# Mutating a minibinder against a bacterial sulfurtransferase

The target was a bacterial sulfurtransferase: MPFTEISVTDAYQFLADDPSAVLIDVRTPEEWTQIGVPTLESIGKRVRFATWTWFGTGERNPNFLAEATEGLDAETPLLFLCRSGARSQGAASVAEAAGFGTTYNVTQGFEGGPGAAGWKHAGLPWTQG

The starting minibinder was: DDDGGDDDDDDDYQFARYVRLLRIARRNGNREVAREILRIMERNFSDPFYRLQIRRYFRRYFQ

Backbone model:
């Protein structure tokens, strides 16, 4: 299992501590606009957006890897975020298989679930998308 | 024949849906979300009618 699981608070701290690290939100445009998105301006970064699977159909975005990793070196640490951790696990696995040696699944996601606060509810910065 | 002329109705519906999401992202001031929505539209709509509109959105929002 080549990717590492990481909590939302540890992910934020990792992004703050490593200038090269990138947060990739792999949710859908519907989720970004209707639920909200994480923000990283407080630590001088921008969130990257690349849909893993489409809303409604659930079909895989065939361009996901190219979109998610555009312009990034294989040494770049990648932190993947979805709603609650399942899609971002798949995304992290695909990035690792493509040669990115440091990949994280942000397991609580943006919204979390029963017993686990996600990014939105953990006091981390977010906004409407 | 009852109806065989609905070839592009799904494309019209889907395009309008993406335009609505794009406008929400722009209203909220989220440039990265808006950029990604436009890239999705560019990849999913090849007809010149749609591509011309997508190009205008890129110019308006990101020139």
């Amino acid at each position: 299992m080549p990717f590492t699981e990481i909590s939302v608070t540890d992910a934020y701290q990792f992004l703050a501590d490593d200038p090269s690290a990138v947060l990739i939100d792999v949710r859908t445009p519907e989720e970004w606009t209707q639920i909200g998105v994480p923000t990283l301006e407080s630590i001088g970064k921008r969130v990257r957006f690349a849909t893993w699977t489409w809303f409604g159909t659930g079909e895989r975005n065939p361009n996901f890897l190219a979109e998610a990793t555009e312009g990034l070196d294989a040494e770049t640490p990648l932190l993947f975020l979805c709603r609650s951790g399942a899609r971002s696990q798949g995304a992290a696995s695909v990035a690792e298989a493509a040669g990115f040696g440091t990949t994280y699944n942000v397991t609580q996601g943006f919204e979390g679930g029963p017993g686990a606060a996600g990014w939105k509810h953990a006091g981390l910065p977010w906004t409407q998308g | 024949d009852d109806d065989g002329g609905d070839d592009d109705d799904d494309d019209d519906y889907q395009f309008a849906r993406y335009v609505r999401l794009l406008r929400i992202a722009r209203r909220n001031g989220n440039r990265e979300v808006a950029r990604e929505i436009l890239r999705i539209m560019e990849r999913n709509f090849s007809d010149p009618f749609y591509r011309l509109q997508i190009r205008r959105y890129f110019r308006r929002y990101f020139q």

All structures and outcomes here are computational predictions, and none has been tested experimentally.

## The two contact helices and their connecting loop

The first design combined the binder mutations R17T, I24Q and I37Y, and it ranked far worse than its parent, the starting sequence. In the parent's first helix, R17 formed a salt bridge with target E30 and I24 rested on target T33, while I37 in the second helix met target P29. The mutant could not be placed reliably on the target, and no single mutation could be blamed.

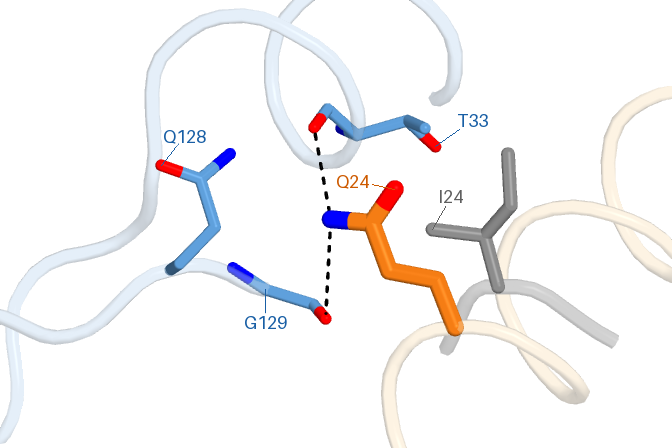
Binder mutation I24Q near target T33, Q128 and G129, with the old side chain gray, the new one orange and target residues blue. Throughout, dashed lines are the polar contacts of just the one model drawn; the discussion ignores those that don't recur across predictions.

E36H, in the second helix, was predicted to be strongly deleterious. Binder E36 had lain against target W32 and F49, with its negative charge near that of target E67. A rigid imidazole ring may have fitted poorly beside these aromatics, but there was no dependable binding geometry to show it.

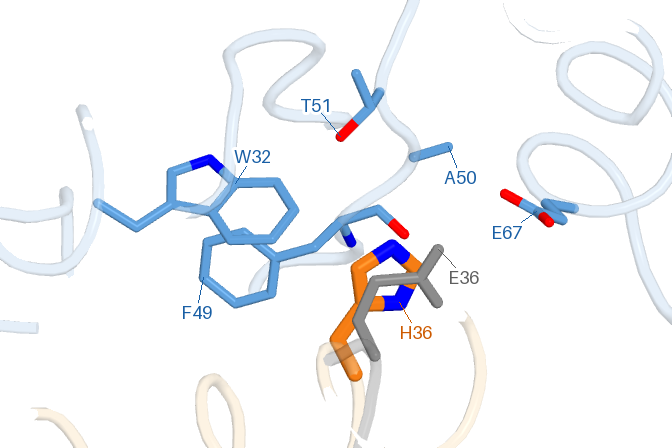
E36H beside target W32, F49 and E67.

Together, L21G, N30F and R39I ranked far below the parent. They replaced a leucine touching target P29 and E30, a loop asparagine against target G129, and an arginine paired with target E70. Glycine both removes packing surface and tends to destabilize helices, although the modelled complex was too uncertain to separate this from the other changes.

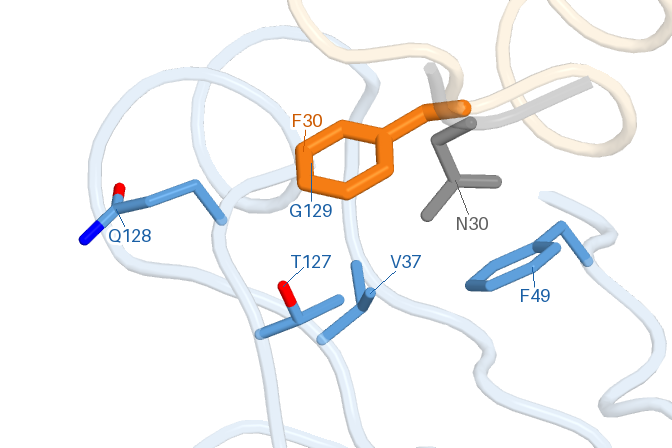
N30F overlaid on the parent's pose, near target V37, F49 and G129.

E36D was much inferior by the score, and its position on the target was unresolved. Aspartate kept the charge of binder E36 on a side chain one methylene shorter. That may have put a carboxylate where the hydrocarbon part of glutamate had met target W32 and F49.

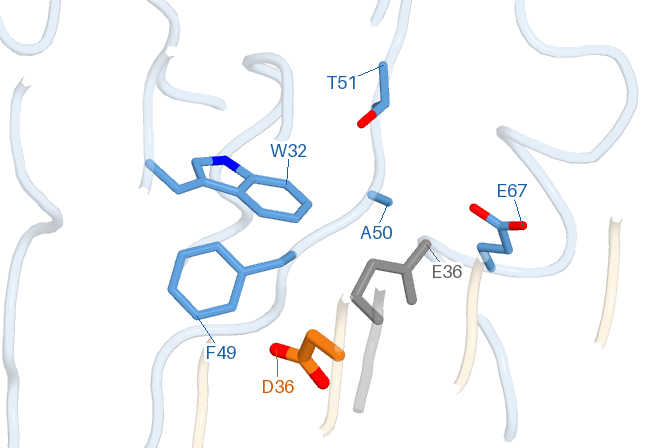
E36D beside target W32, F49 and E67.

## The first helix

R17Y was predicted to be neutral. The arginine's salt bridge to target E30 gave way to a tyrosine that hydrogen-bonded to the same glutamate and leaned against it. A positive charge therefore seemed unnecessary here, though the parent kept R17.

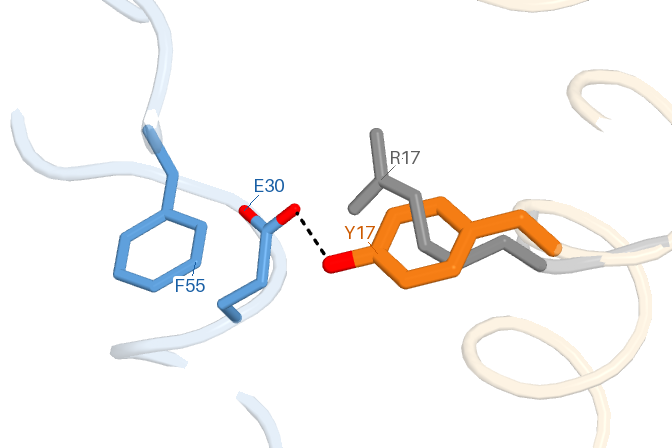
R17Y with target E30 and F55.

With I24M, the design ranked about level with the parent and was not kept. Methionine preserved the isoleucine's contact with target T33 and also reached target Q34, but the longer nonpolar side chain brought no evident advantage.

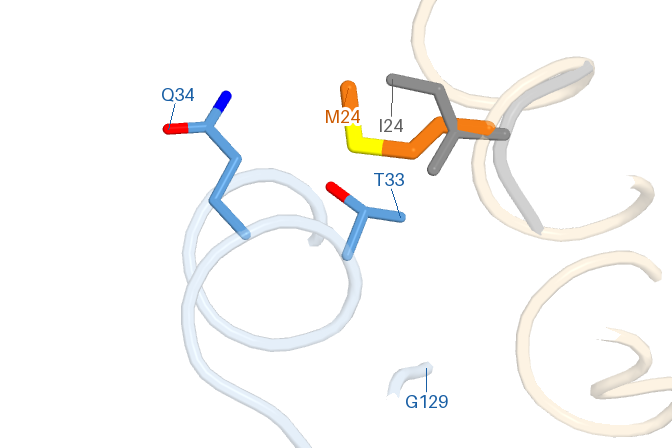
I24M with target T33, Q34 and G129.

## The second helix

The I40A design was predicted to bind far more weakly. Binder I40 had sat against target P29 and W54, and with alanine no convincing complex emerged. A lone methyl group probably offered too little to replace those interactions.

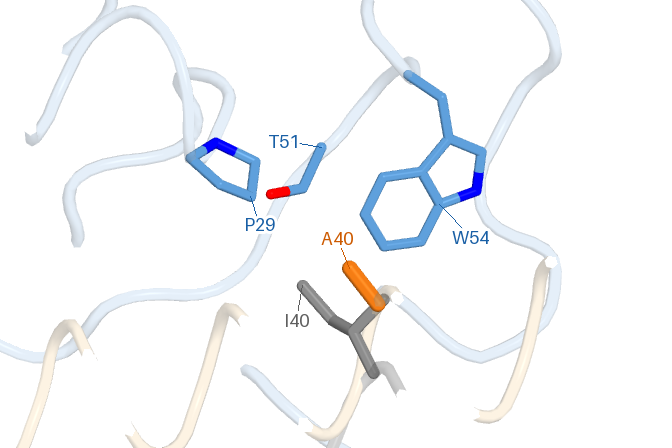
I40A near target P29, T51 and W54.

V33F ranked far worse. The binder's valine had nestled against target W32, F49 and G129, whereas the mutant found no well-defined placement. Phenylalanine is also hydrophobic, so its bulk and shape were the likelier problem.

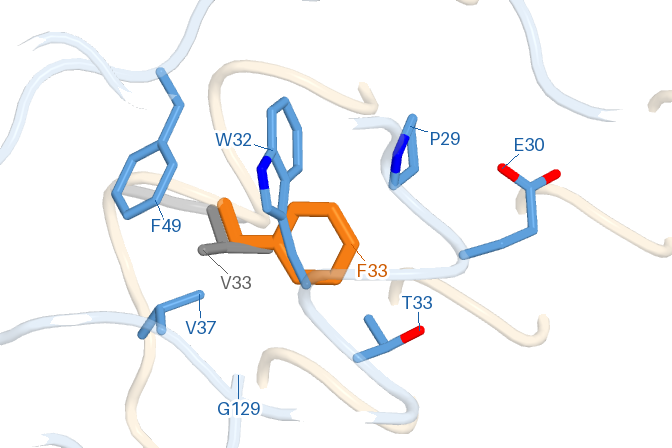
V33F overlaid on the parent's pose, among target W32, T33, V37 and F49.

N44Q was predicted to be beneficial, and this design became the parent. Glutamine carries the same amide one methylene farther out, yet both residues only grazed target W54, so the contacts did not explain the gain. Glutamine's greater preference for helices may have contributed.

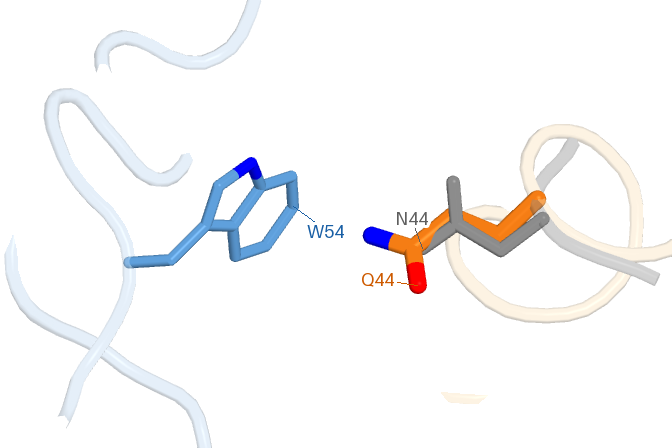
N44Q beside target W54.

## Around the target's C-terminus

N28L, at the end of the first helix, ranked worse than the new parent. Binder N28 had touched target Q128 and hydrogen-bonded to the backbone of target G129. Leucine merely rested on G129, suggesting that the polar anchor mattered. Binder L21 also lost contact with target P29, as did binder V33 with target G129.

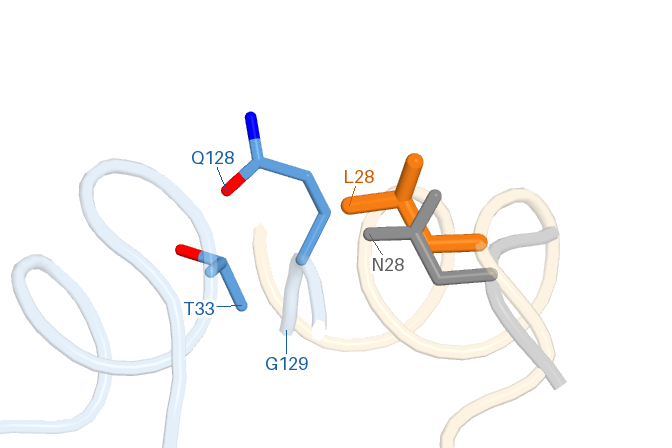
N28L with target T33, Q128 and G129.

The loop mutation N30S left the ranking essentially unchanged and was not carried forward. Serine stayed against target G129, as asparagine had, and added a hydrogen bond to the backbone of target Q128. Such a bond may gain little when it replaces bonds to water.

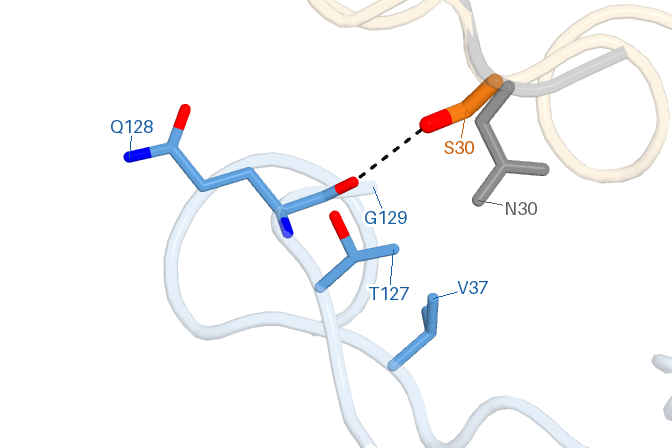
N30S near target V37, Q128 and G129.

## Around target F49 and E67

E36A ranked better and joined N44Q in the parent. Alanine still touched target W32 and F49 but no longer placed a negative charge near target E67, and binder R43 gained a hydrogen bond to target N63. Relief of repulsion was a plausible cause, though the histidine result showed that removing the acid was not enough. Taken with aspartate, these variants suggested a preference for a small, nonpolar, helix-favoring residue.

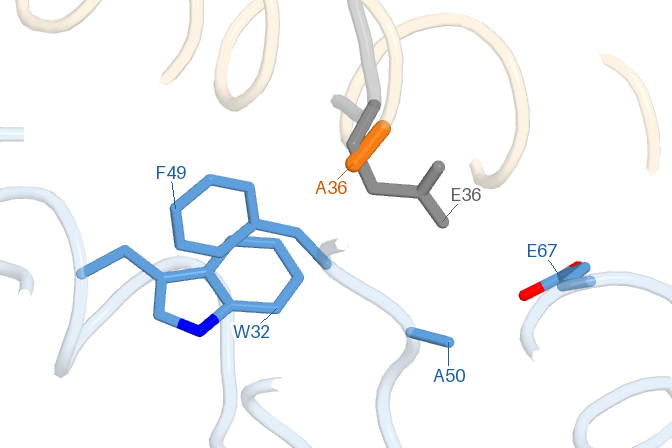
E36A beside target W32, F49 and E67.

R43F was predicted to be neutral, so the parent stood. The arginine's salt bridge to target E67 and hydrogen bond to target N63 were exchanged for ring packing against target P62 and N63. Elsewhere, binder N28 stopped packing against target G129.

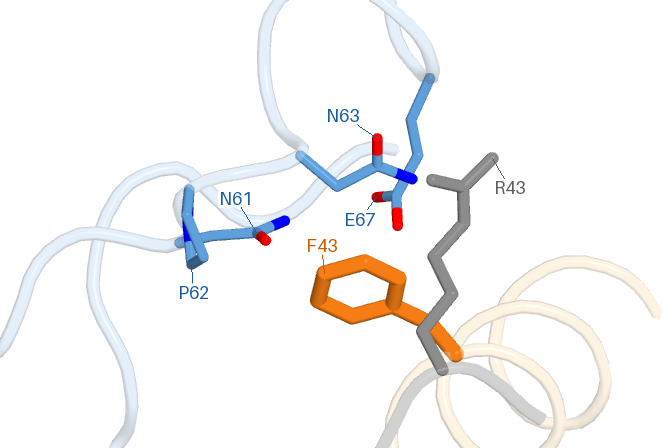
R43F with target P62, N63 and E67.

A design carrying I24L, A25F and N30H was far inferior by the score. The binder adopted a different pose, in which residue 24 left target T33 and only brushed target F49 and T127. Binder A25 had scarcely reached the target, but F25 lay on target W32 and F49. Binder residue 30 moved from target G129 to R48 and F49, hydrogen-bonding to the latter's backbone. These new contacts apparently did not make up for the original arrangement.

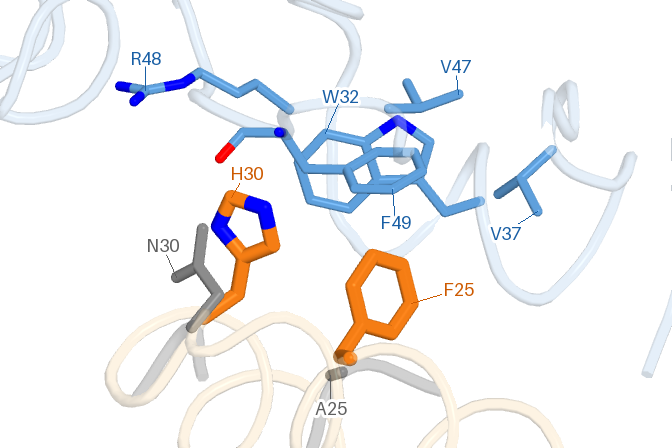
N30H and A25F near target W32, R48 and F49, with the parent overlaid on the new pose.

R43A ranked about the same as the parent and was not adopted. Alanine gave up the arginine's bonds to target E67 and N63, retaining only a faint contact with N63. Since phenylalanine had also been tolerated, those polar interactions appeared to contribute little overall.

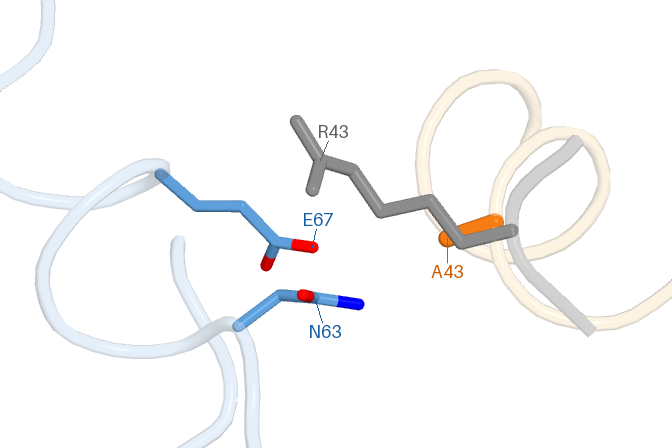
R43A with target N63 and E67.

## The surface from target P29 to V37

The combination of L21F, N30M and I40D was predicted to bind more tightly and became the parent. Binder F21 kept the leucine's contacts with target P29 and E30 and added the aromatic target F55. In the loop, M30 lay against the nonpolar target V37, where asparagine had met target G129. Binder D40 gave up the isoleucine's contacts with target P29 and W32, stayed on W54 and hydrogen-bonded to target T51, despite the like charge of target E67 nearby. That bond, unavailable to alanine, may have helped accommodate it.

The first helix changed partners too. Binder R17 traded its salt bridge with target E30 for contact with F55, while binder Y18 gained contact with target P29 and a hydrogen bond to the F55 backbone. Binder N28 and E32 lost their packing against target Q128 and R46, respectively. The gain could not be assigned to any one mutation.

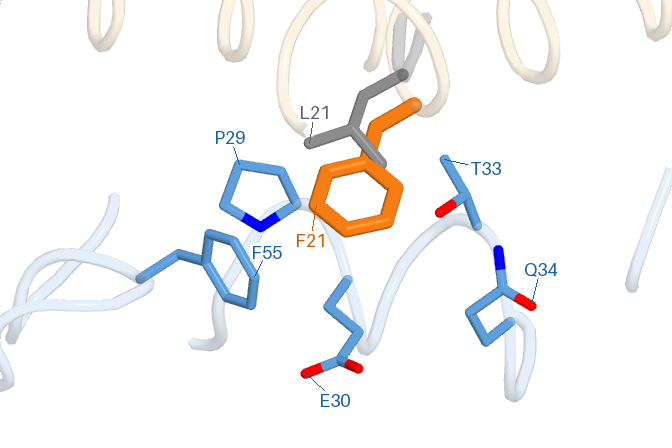
L21F with target P29, E30 and F55.

V33L was predicted to be strongly deleterious. Leucine touched target W32 and F49 just as valine had, but binder Y18 and F21 lost their hold on target F55, including the backbone hydrogen bond. Binder F21 gained target T33, and binder R17 and R39 formed salt bridges with target E30 and E70, without compensating. One extra carbon seemingly shifted the binder enough to disturb distant contacts.

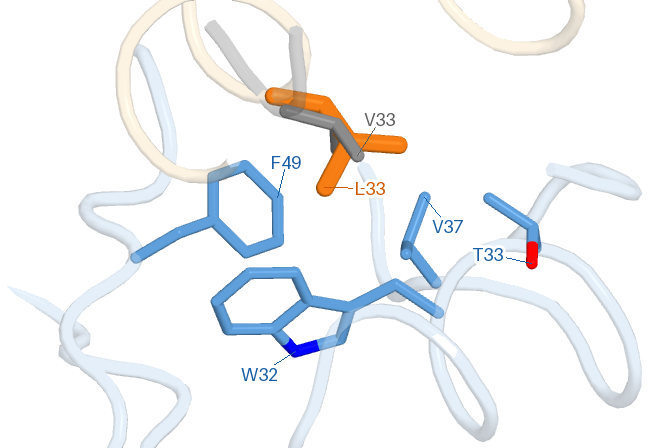
V33L among target W32, T33, V37 and F49.

Combining I24R, R43A and Q53R was predicted to be neutral, and the parent was retained. Binder R24 kept the isoleucine's contact with target T33 and added hydrogen bonds to its backbone and to target Q34. Binder A43 still touched target W54 but lost N63 and E67, and binder D40 slipped off W54. Position 53, in the binder's third helix, made no consistent target contact before or after. Gains and losses may have cancelled, or each may have been small.

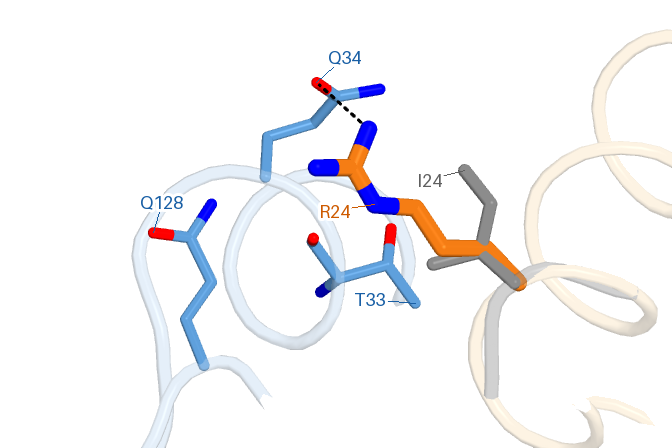
I24R with target T33, Q34 and Q128.

## The interface as a whole

The best design carried L21F, N30M, E36A, I40D and N44Q, and ranked far better than the start, with a confidently predicted interface.

Its sequence was: DDDGGDDDDDDDYQFARYVRFLRIARRNGMREVARAILRDMERQFSDPFYRLQIRRYFRRYFQ

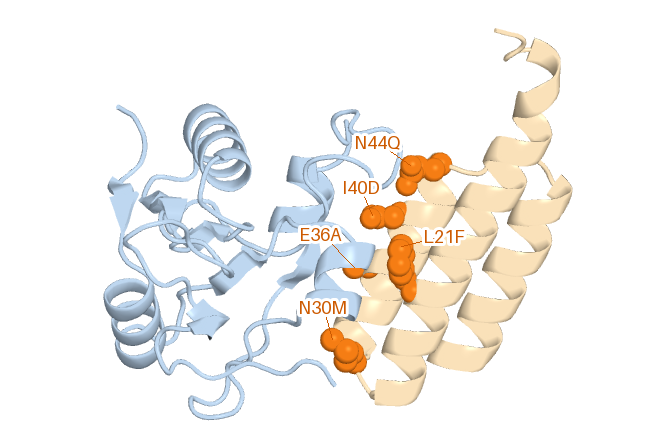
The final complex, with the target pale blue, the binder pale orange and side chains that differ from the start as orange spheres.

The predictions favored compact, nonpolar binder residues against target W32 and F49: valine at 33 and alanine at 36, with I37 alongside on target P29 and W32. They also favored asparagine over leucine at 28, near the target's C-terminus, and glutamine at 44, beside target W54. In the best design, the binder's aromatic Y18 and F21 covered target P29 and F55, its M30 reached target V37, and its D40 hydrogen-bonded to target T51, although F21, M30 and D40 were supported only as a set.

Binder positions 17, 24 and 43 tolerated some variety, and extra contacts there did not ensure a better rank. The changes to avoid, according to the predictions, were a larger side chain at 33, histidine or aspartate at 36, and truncation to alanine at 40.